User: How does this nanobody sit on its target, a putative RNase H-like HicB family nuclease from Actinopolymorpha?
Target sequence: MNEKTRTYRAVAVREDAWWLITVPELDDIVTQARCVDEIEYMARHLVAIWLEVDYDSIAVDIDLRIPSGYRAELPEAEQPGPA
Starting nanobody: QVQLVETGGGLVQAGGSLRLSCAASGNRSRFLAMGWYRQAPGKQRELVAAIILGRSPEYADSVQGRFTISRDNAKNAVYLQMNSLTPEDTAVYFCNASNNLNPGGWGLYDYWGQGTQVTVSS

Predicted starting complex, target first:
């Protein structure tokens, strides 16, 4: 078990052309990402800036909230298959 | 609730100086970013200067070297020292504070002041 890294929950919601990323436990700080594969980086960067720590000293756990039927911005390899 | 109050605007002759101040009050302990924007009549609001936590200040090209932004995180305050003013600097100046990290993109600028007029006469 790696005891050195704190993990912060970030919520990512699709808002029009962007993913809106919030970190509720850190005063609802916010950033955005253009596509889904940038979300973890952007969230981790946001947390590191807010806490004034190194990017590598923290982790994030992404609660990705995809609207029902929405698929347009996911990378091809990571899109859900047909049910 | 968050309130931003600007002070320090006014009328000044070209070549003169002004110092703008803005303090935030309300229920937030600090902000990711604080900055100043301005809007001249008939123009879009534009960035003048901003400070994001952990980053060097950023300035519009038109004010680089003449304006200095500074921030007092303990007071939740931001300041703009404006030197060598010209009539082109005439505008309403708005204080901004944000918990949005992307200040050029969608959804940035959570809180705004009412604005303070700066008028530079020739």
């Amino acid at each position: 078990m790696n005891e050195k890294t704190r993990t912060y929950r970030a919520v990512a919601v699709r808002e029009d052309a962007w993913w809106l990323i919030t970190v509720p436990e850190l005063d609802d700080i916010v950033t955005q990402a253009r596509c889904v594969d940038e979300i973890e980086y952007m969230a981790r960067h946001l947390v590191a800036i807010w806490l004034e720590v190194d990017y590598d000293s923290i982790a994030v756990d992404i609660d990705l909230r995809i609207p029902s039927g929405y698929r347009a911005e996911l990378p091809e390899a990571e899109q859900p298959g047909p049910a | 609730q968050v309130q931003l109050v600007e002070t320090g605007g006014g009328l000044v002759q070209a070549g003169g100086s002004l110092r703008l101040s803005c303090a935030a009050s309300g229920n937030r302990s600090r902000f990711l970013a604080m900055g100043w924007y301005r809007q001249a009549p008939g123009k879009q609001r534009e960035l003048v200067a901003a400070i994001i936590l952990g980053r060097s200040p950023e300035y519009a090209d038109s004010v680089q070297g003449r304006f200095t932004i500074s921030r007092d995180n303990a007071k939740n305050a931001v300041y703009l020292q404006m030197n060598s003013l010209t009539p082109e600097d005439t505008a309403v100046y708005f204080c901004n504070a944000s918990n949005n990290l992307n200040p050029g993109g969608w959804g940035l600028y959570d809180y705004w002041g009412q604005g303070t007029q700066v008028t530079v006469s020739s």

Advisor: Numbering runs sequentially along each chain. The nanobody's CDR3 pairs backbone to backbone with a target strand at V30, while CDR1 and CDR2 meet the target helix bearing H45, L46, I49 and W50. CDR1 arginines also reach the target's acidic loop residues, D27 and E52. All structures and outcomes here are model predictions, untested by experiment.

User: Taking that binder as the parent, what does N99→G do?

Advisor: N99 in CDR3 lies against target I29 and forms a backbone hydrogen bond with target V30. The mutant ranks far worse, with no reliable placement. Glycine keeps the backbone groups, but its flexibility may loosen the pairing.

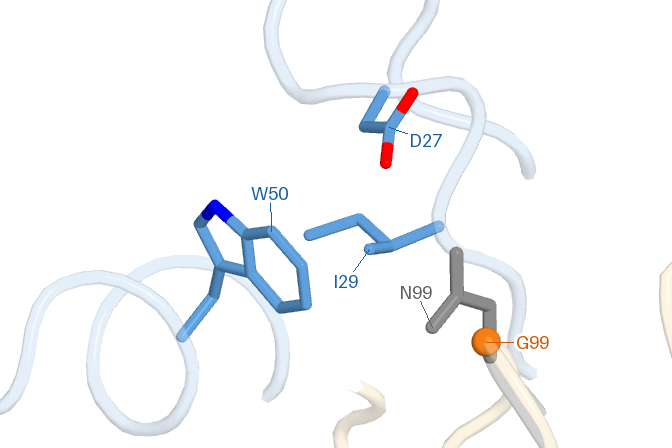
N99→G overlaid on the parent's pose near target D27, I29 and W50, with the old side chain gray, the new orange and target residues blue. These views use one predicted model apiece and draw its polar contacts as dashes; some don't hold up in repeat predictions, and the text doesn't count them.

User: And R28→H/R30→H?

Advisor: R28 forms a salt bridge and hydrogen bond with target D27. R30 bridges to target E52, rests on target W50 and hydrogen-bonds to its backbone. Computed binding goes down, and the pose is uncertain. Short, mostly neutral histidines probably replace those charged links poorly.

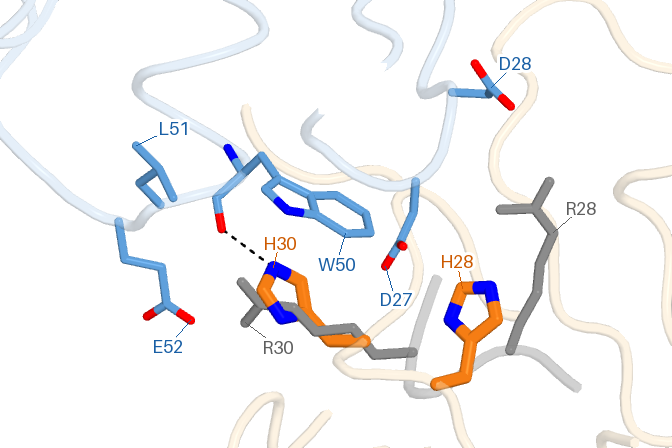
R28→H/R30→H beside target D27, W50 and E52.

User: What about L101→K/G107→W?

Advisor: In CDR3, L101 pairs with target V30 and nestles against target T31, L46 and I49; G107 makes no lasting contact. The calculation strongly disfavors the pair and cannot settle its position. Burying lysine's charge could be costly, though this round cannot separate the mutations.

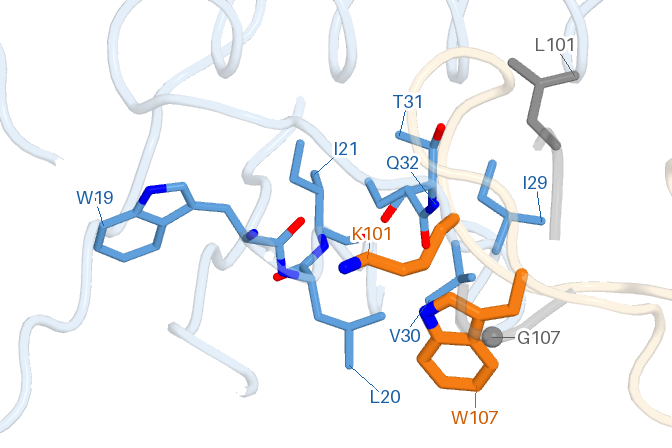
L101→K/G107→W overlaid on the parent's pose near target I29, V30 and T31.

User: How does L53→V/L101→F fare?

Advisor: L53 in CDR2 only grazes target I49 and W50, while L101 sits between the target's strand and helix. This ranks worse, without a dependable pose. Phenylalanine may crowd that space, or valine may lack reach.

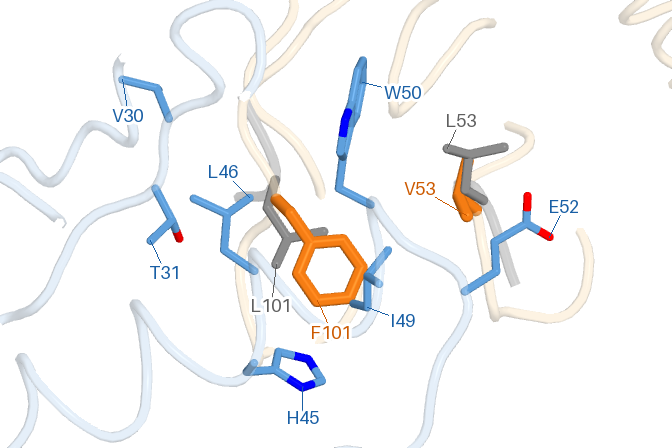
L53→V/L101→F overlaid on the parent's pose near target V30, L46, I49 and W50.

User: What happens with L32→D?

Advisor: L32 in CDR1 contacts target I29, L46 and W50. Computed binding drops sharply, and no clear arrangement emerges. This greasy patch likely offers nothing to offset stripping water from a carboxylate.

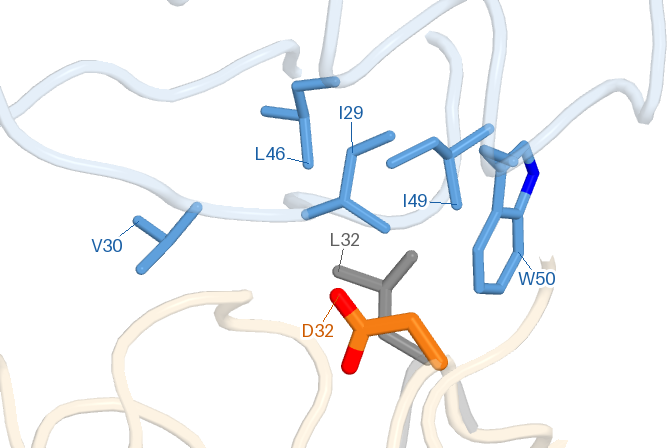
L32→D overlaid on the parent's pose near target I29, L46 and W50.

User: And F31→Y/L32→Y?

Advisor: F31 brushes target W50, next to L32 on that hydrophobic patch. The pair ranks far worse and its placement is unresolved. Tyrosine may be too bulky or polar at binder position 32, but either mutation could contribute.

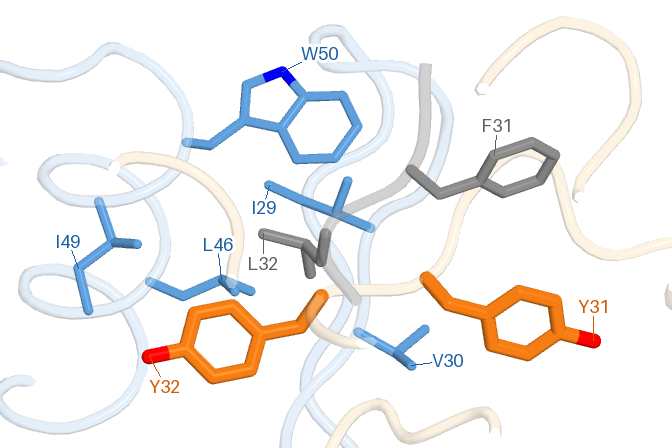
F31→Y/L32→Y beside target I29, L46 and W50.

User: What does R28→K/I52→N give?

Advisor: R28 holds target D27, and I52 in CDR2 skims target I49. The combination is heavily disfavored by the calculation, with no trustworthy pose. Lysine keeps the charge but lacks arginine's hydrogen-bonding geometry; the polar asparagine might also unsettle CDR2.

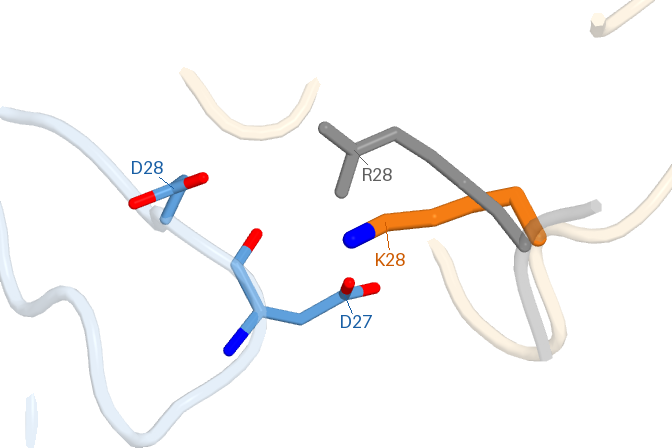
R28→K overlaid on the parent's pose near target D27 and D28.

User: What about R28→I?

Advisor: This replaces the arginine bound to both the side chain and backbone of target D27. It ranks worse, leaving the pose in doubt. Isoleucine's side chain can supply neither polar link, which probably explains the loss.

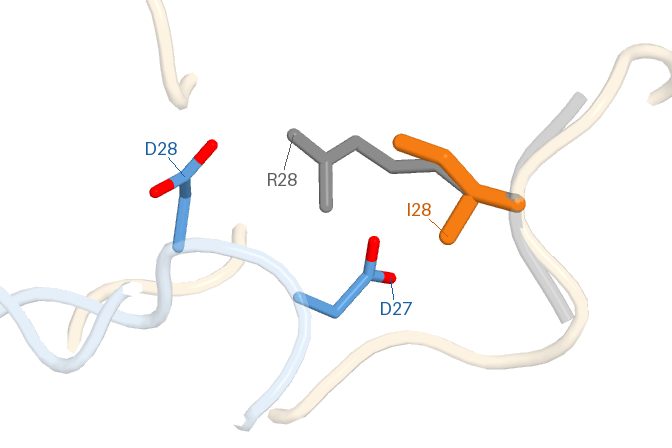
R28→I overlaid on the parent's pose near target D27 and D28.

User: And R28→D?

Advisor: The charge facing target D27 is reversed. Computed binding goes down, again without a firm placement. Aspartate cannot keep the salt bridge and may be repelled by target D27 and D28.

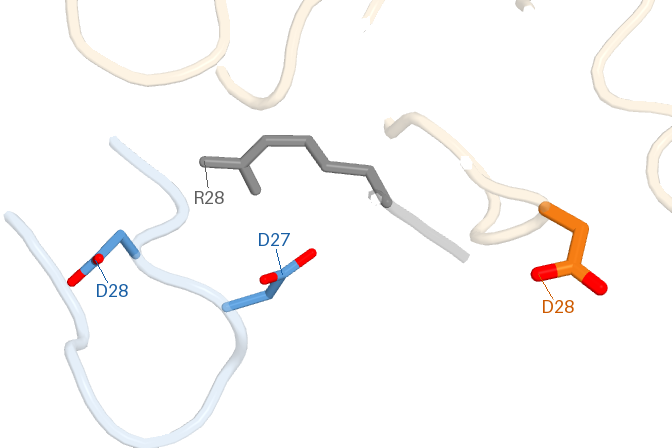
R28→D overlaid on the parent's pose near target D27 and D28.

User: What does G107→W do by itself?

Advisor: G107 has no persistent target contact. The ranking is about level, so the parent stays. Tryptophan finds no steady partner either, though binder L53 now touches target E52. This points to L101→K as the likely liability in their earlier pairing.

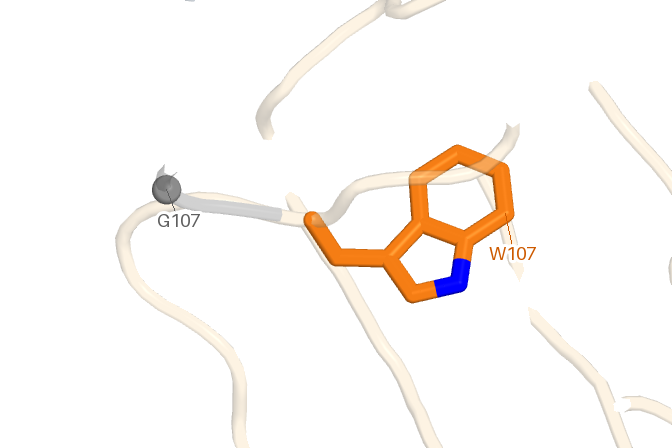
G107→W, with the parent overlaid on the new pose and no target residue close enough to draw.

User: How about L53→T/R55→K?

Advisor: In CDR2, L53 lightly touches target I49 and W50, and R55 hydrogen-bonds to target H45. Computed binding is essentially unchanged, and the parent is kept. T53 meets target E52 and K55 meets target I49, while binder L32 loses target I29. The H45 bond seems dispensable, or its loss is offset.

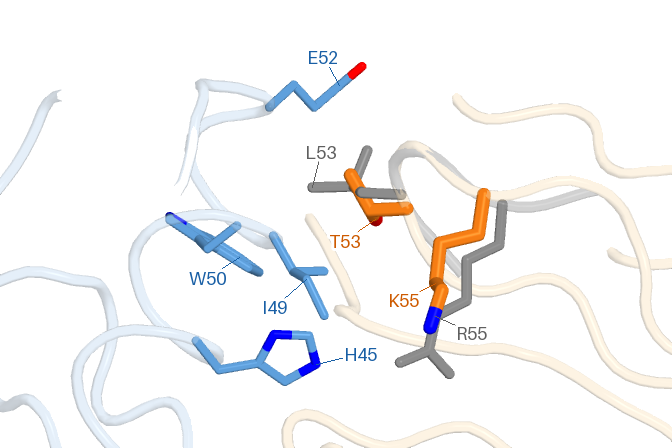
L53→T/R55→K beside target H45, I49, W50 and E52.

User: And R30→W?

Advisor: R30 spans target W50 and E52. The calculation disfavors the mutation and yields no convincing pose. Tryptophan could offer packing but no salt bridge, suggesting that packing alone is insufficient here.

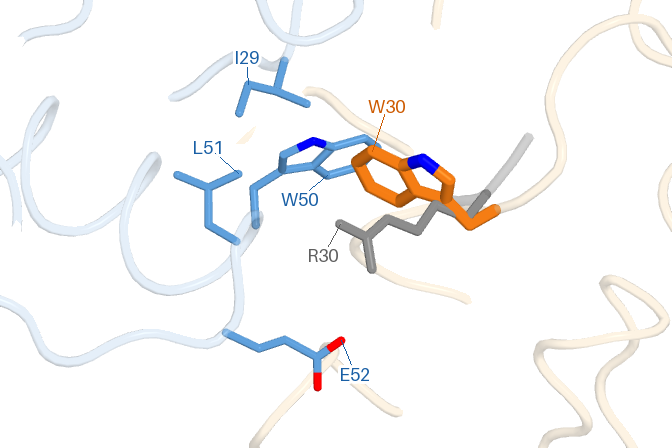
R30→W overlaid on the parent's pose near target W50 and E52.

User: What comes of S29→R/W106→I?

Advisor: S29 in CDR1 has no stable contact; W106 in CDR3 lies against target W18, L20 and Q32. This ranks better and becomes the parent. Neither new residue steadily touches the target, although binder R28 adds packing against target D27. The contacts do not explain the gain, and neither mutation can be credited alone.

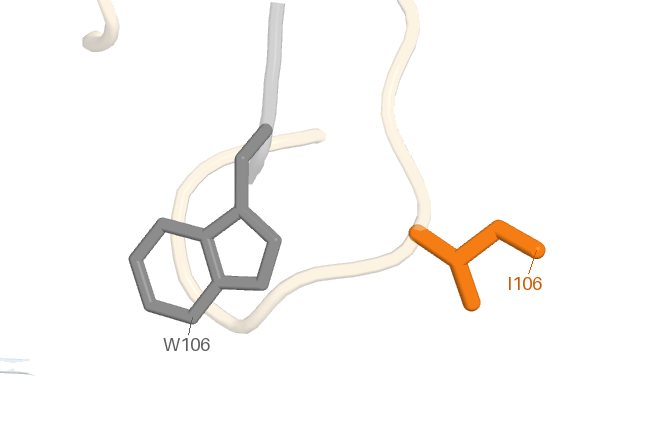
W106→I, with the previous parent overlaid on the new pose and no target residue close enough to draw.

User: On that parent, what does R30→M/N100→V do?

Advisor: R30 engages target W50 and E52, and N100 in CDR3 leans on target V30. Computed binding falls steeply, with the pose undetermined. Losing the salt bridge may be responsible, though valine could also disturb the paired CDR3 segment.

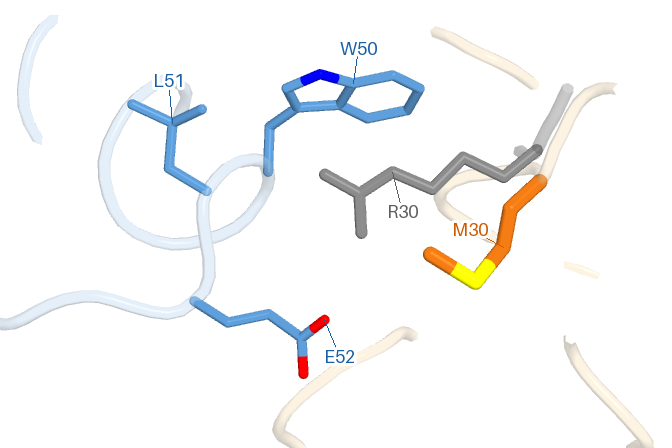
R30→M overlaid on the parent's pose near target W50 and E52.

User: And R28→Y?

Advisor: R28 now packs against target D27 as well as bonding to it. Tyrosine ranks far worse and leaves the complex poorly defined. Its neutral ring presumably cannot stand in for a flexible, charged side chain.

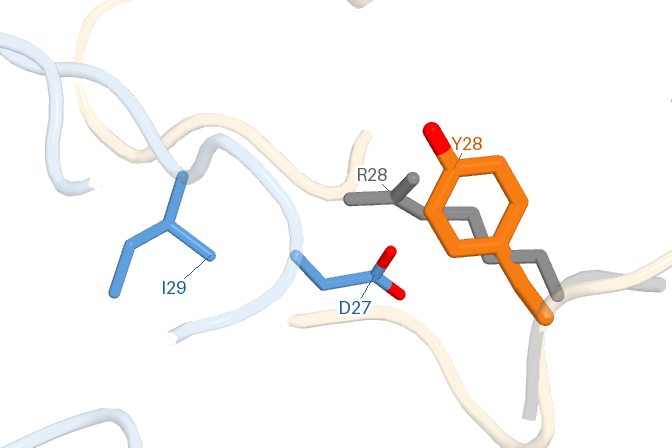
R28→Y overlaid on the parent's pose near target D27 and I29.

User: What about R28→Q/R30→G?

Advisor: These arginines tie CDR1 to target D27, W50 and E52. The pair is strongly disfavored by the calculation, which finds no secure placement. Neither replacement can form a salt bridge, so the loop plausibly loses its anchors.

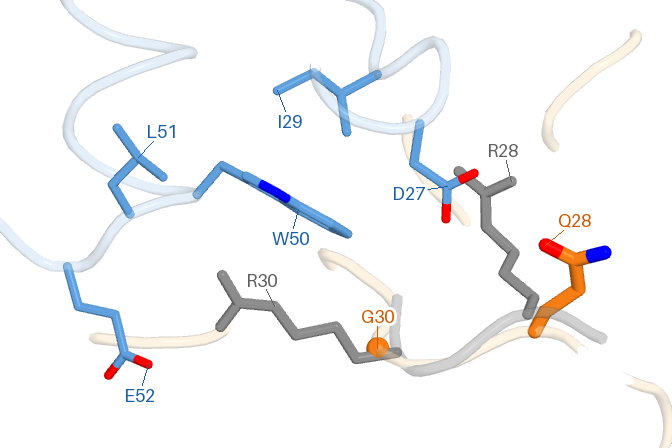
R28→Q/R30→G overlaid on the parent's pose near target D27, W50 and E52.

User: How does L53→M fare?

Advisor: In this parent, L53 rests on target W50. Computed binding goes up, and the mutation is carried forward. M53 reaches target I49, W50 and E52; binder N102 gains a hydrogen bond to target Q32, while binder N99 loses target I29. Methionine's long, flexible chain probably follows the helix end more closely.

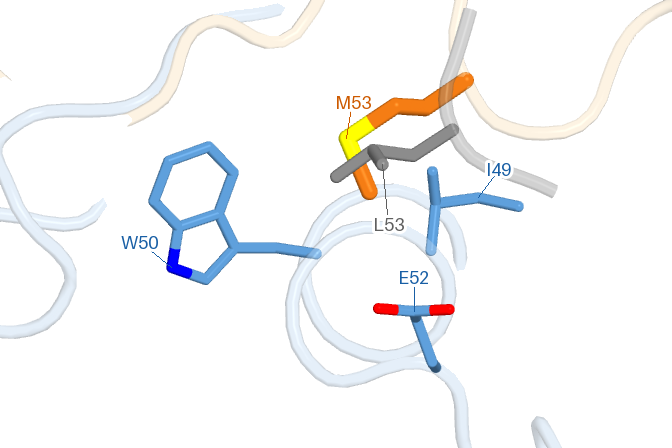
L53→M beside target I49, W50 and E52.

User: And M53→Y/N99→R?

Advisor: M53 covers target I49, W50 and E52, and N99 pairs with target V30. The result ranks far worse. Y53 keeps target I49 and E52 but loses W50; R99 keeps the pairing and bonds to target D28's backbone. Binder R28 lets go of target D27, which bridges to binder R29 instead. These shifts may outweigh the new bonds, with neither mutation isolated.

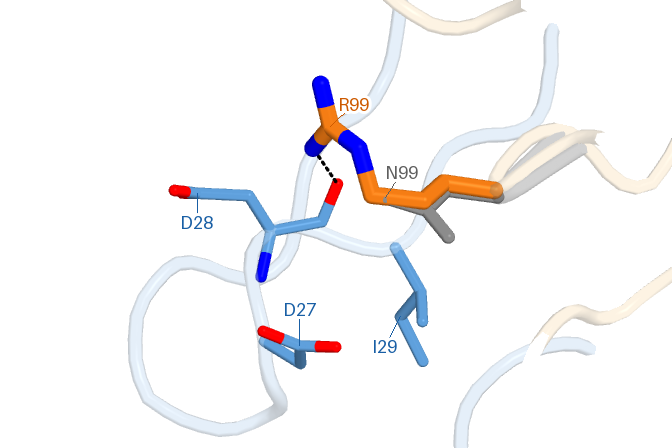
N99→R beside target D27, D28 and I29.

User: What does R30→H do alone?

Advisor: R30 has its packing and hydrogen bond with target W50, plus the bridge to target E52. Computed binding goes down. H30 retains only the W50 packing, suggesting that the polar links matter.

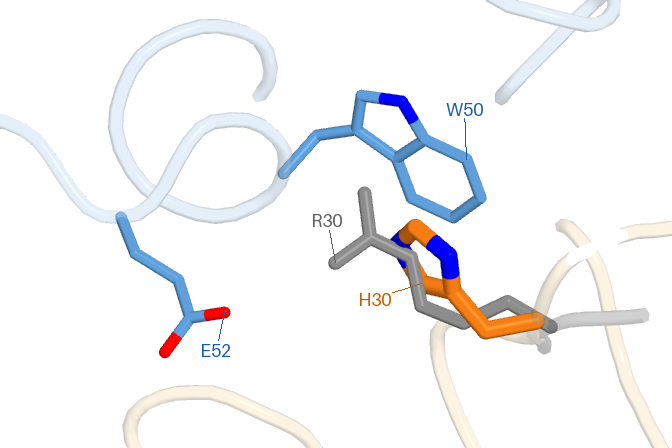
R30→H beside target W50 and E52.

User: Which design ranks best overall?

Advisor: The one carrying S29→R/L53→M/W106→I. It ranks far better than the start, with moderate confidence in its predicted interface.
Final nanobody: QVQLVETGGGLVQAGGSLRLSCAASGNRRRFLAMGWYRQAPGKQRELVAAIIMGRSPEYADSVQGRFTISRDNAKNAVYLQMNSLTPEDTAVYFCNASNNLNPGGIGLYDYWGQGTQVTVSS

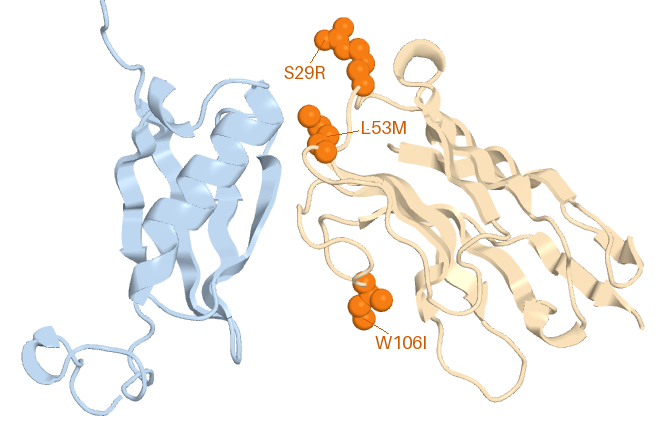
The final complex, with the target pale blue, the binder pale orange and side chains that differ from the start as orange spheres.

User: What does this target want from a binder?

Advisor: The predictions favor arginines at binder positions 28 and 30, facing target D27 and W50/E52 respectively. They favor leucine at 32, on target I29, L46 and W50, and flexible, hydrophobic methionine at 53, across target I49, W50 and E52.

In CDR3, they favor keeping N99 and L101 paired with target V30, with the leucine against target L46. Binder N100 also touches target V30, binder N102 bonds to target Q32, and binder Y109 covers target L20, T22 and V30, though these residues' contributions are not isolated.

The calculation argues against replacing either anchoring arginine, or placing aspartate at binder position 32 or glycine at 99. Less certainly, since the evidence comes from paired mutations, it discourages lysine at 101 and aromatic rings at 32 or 101.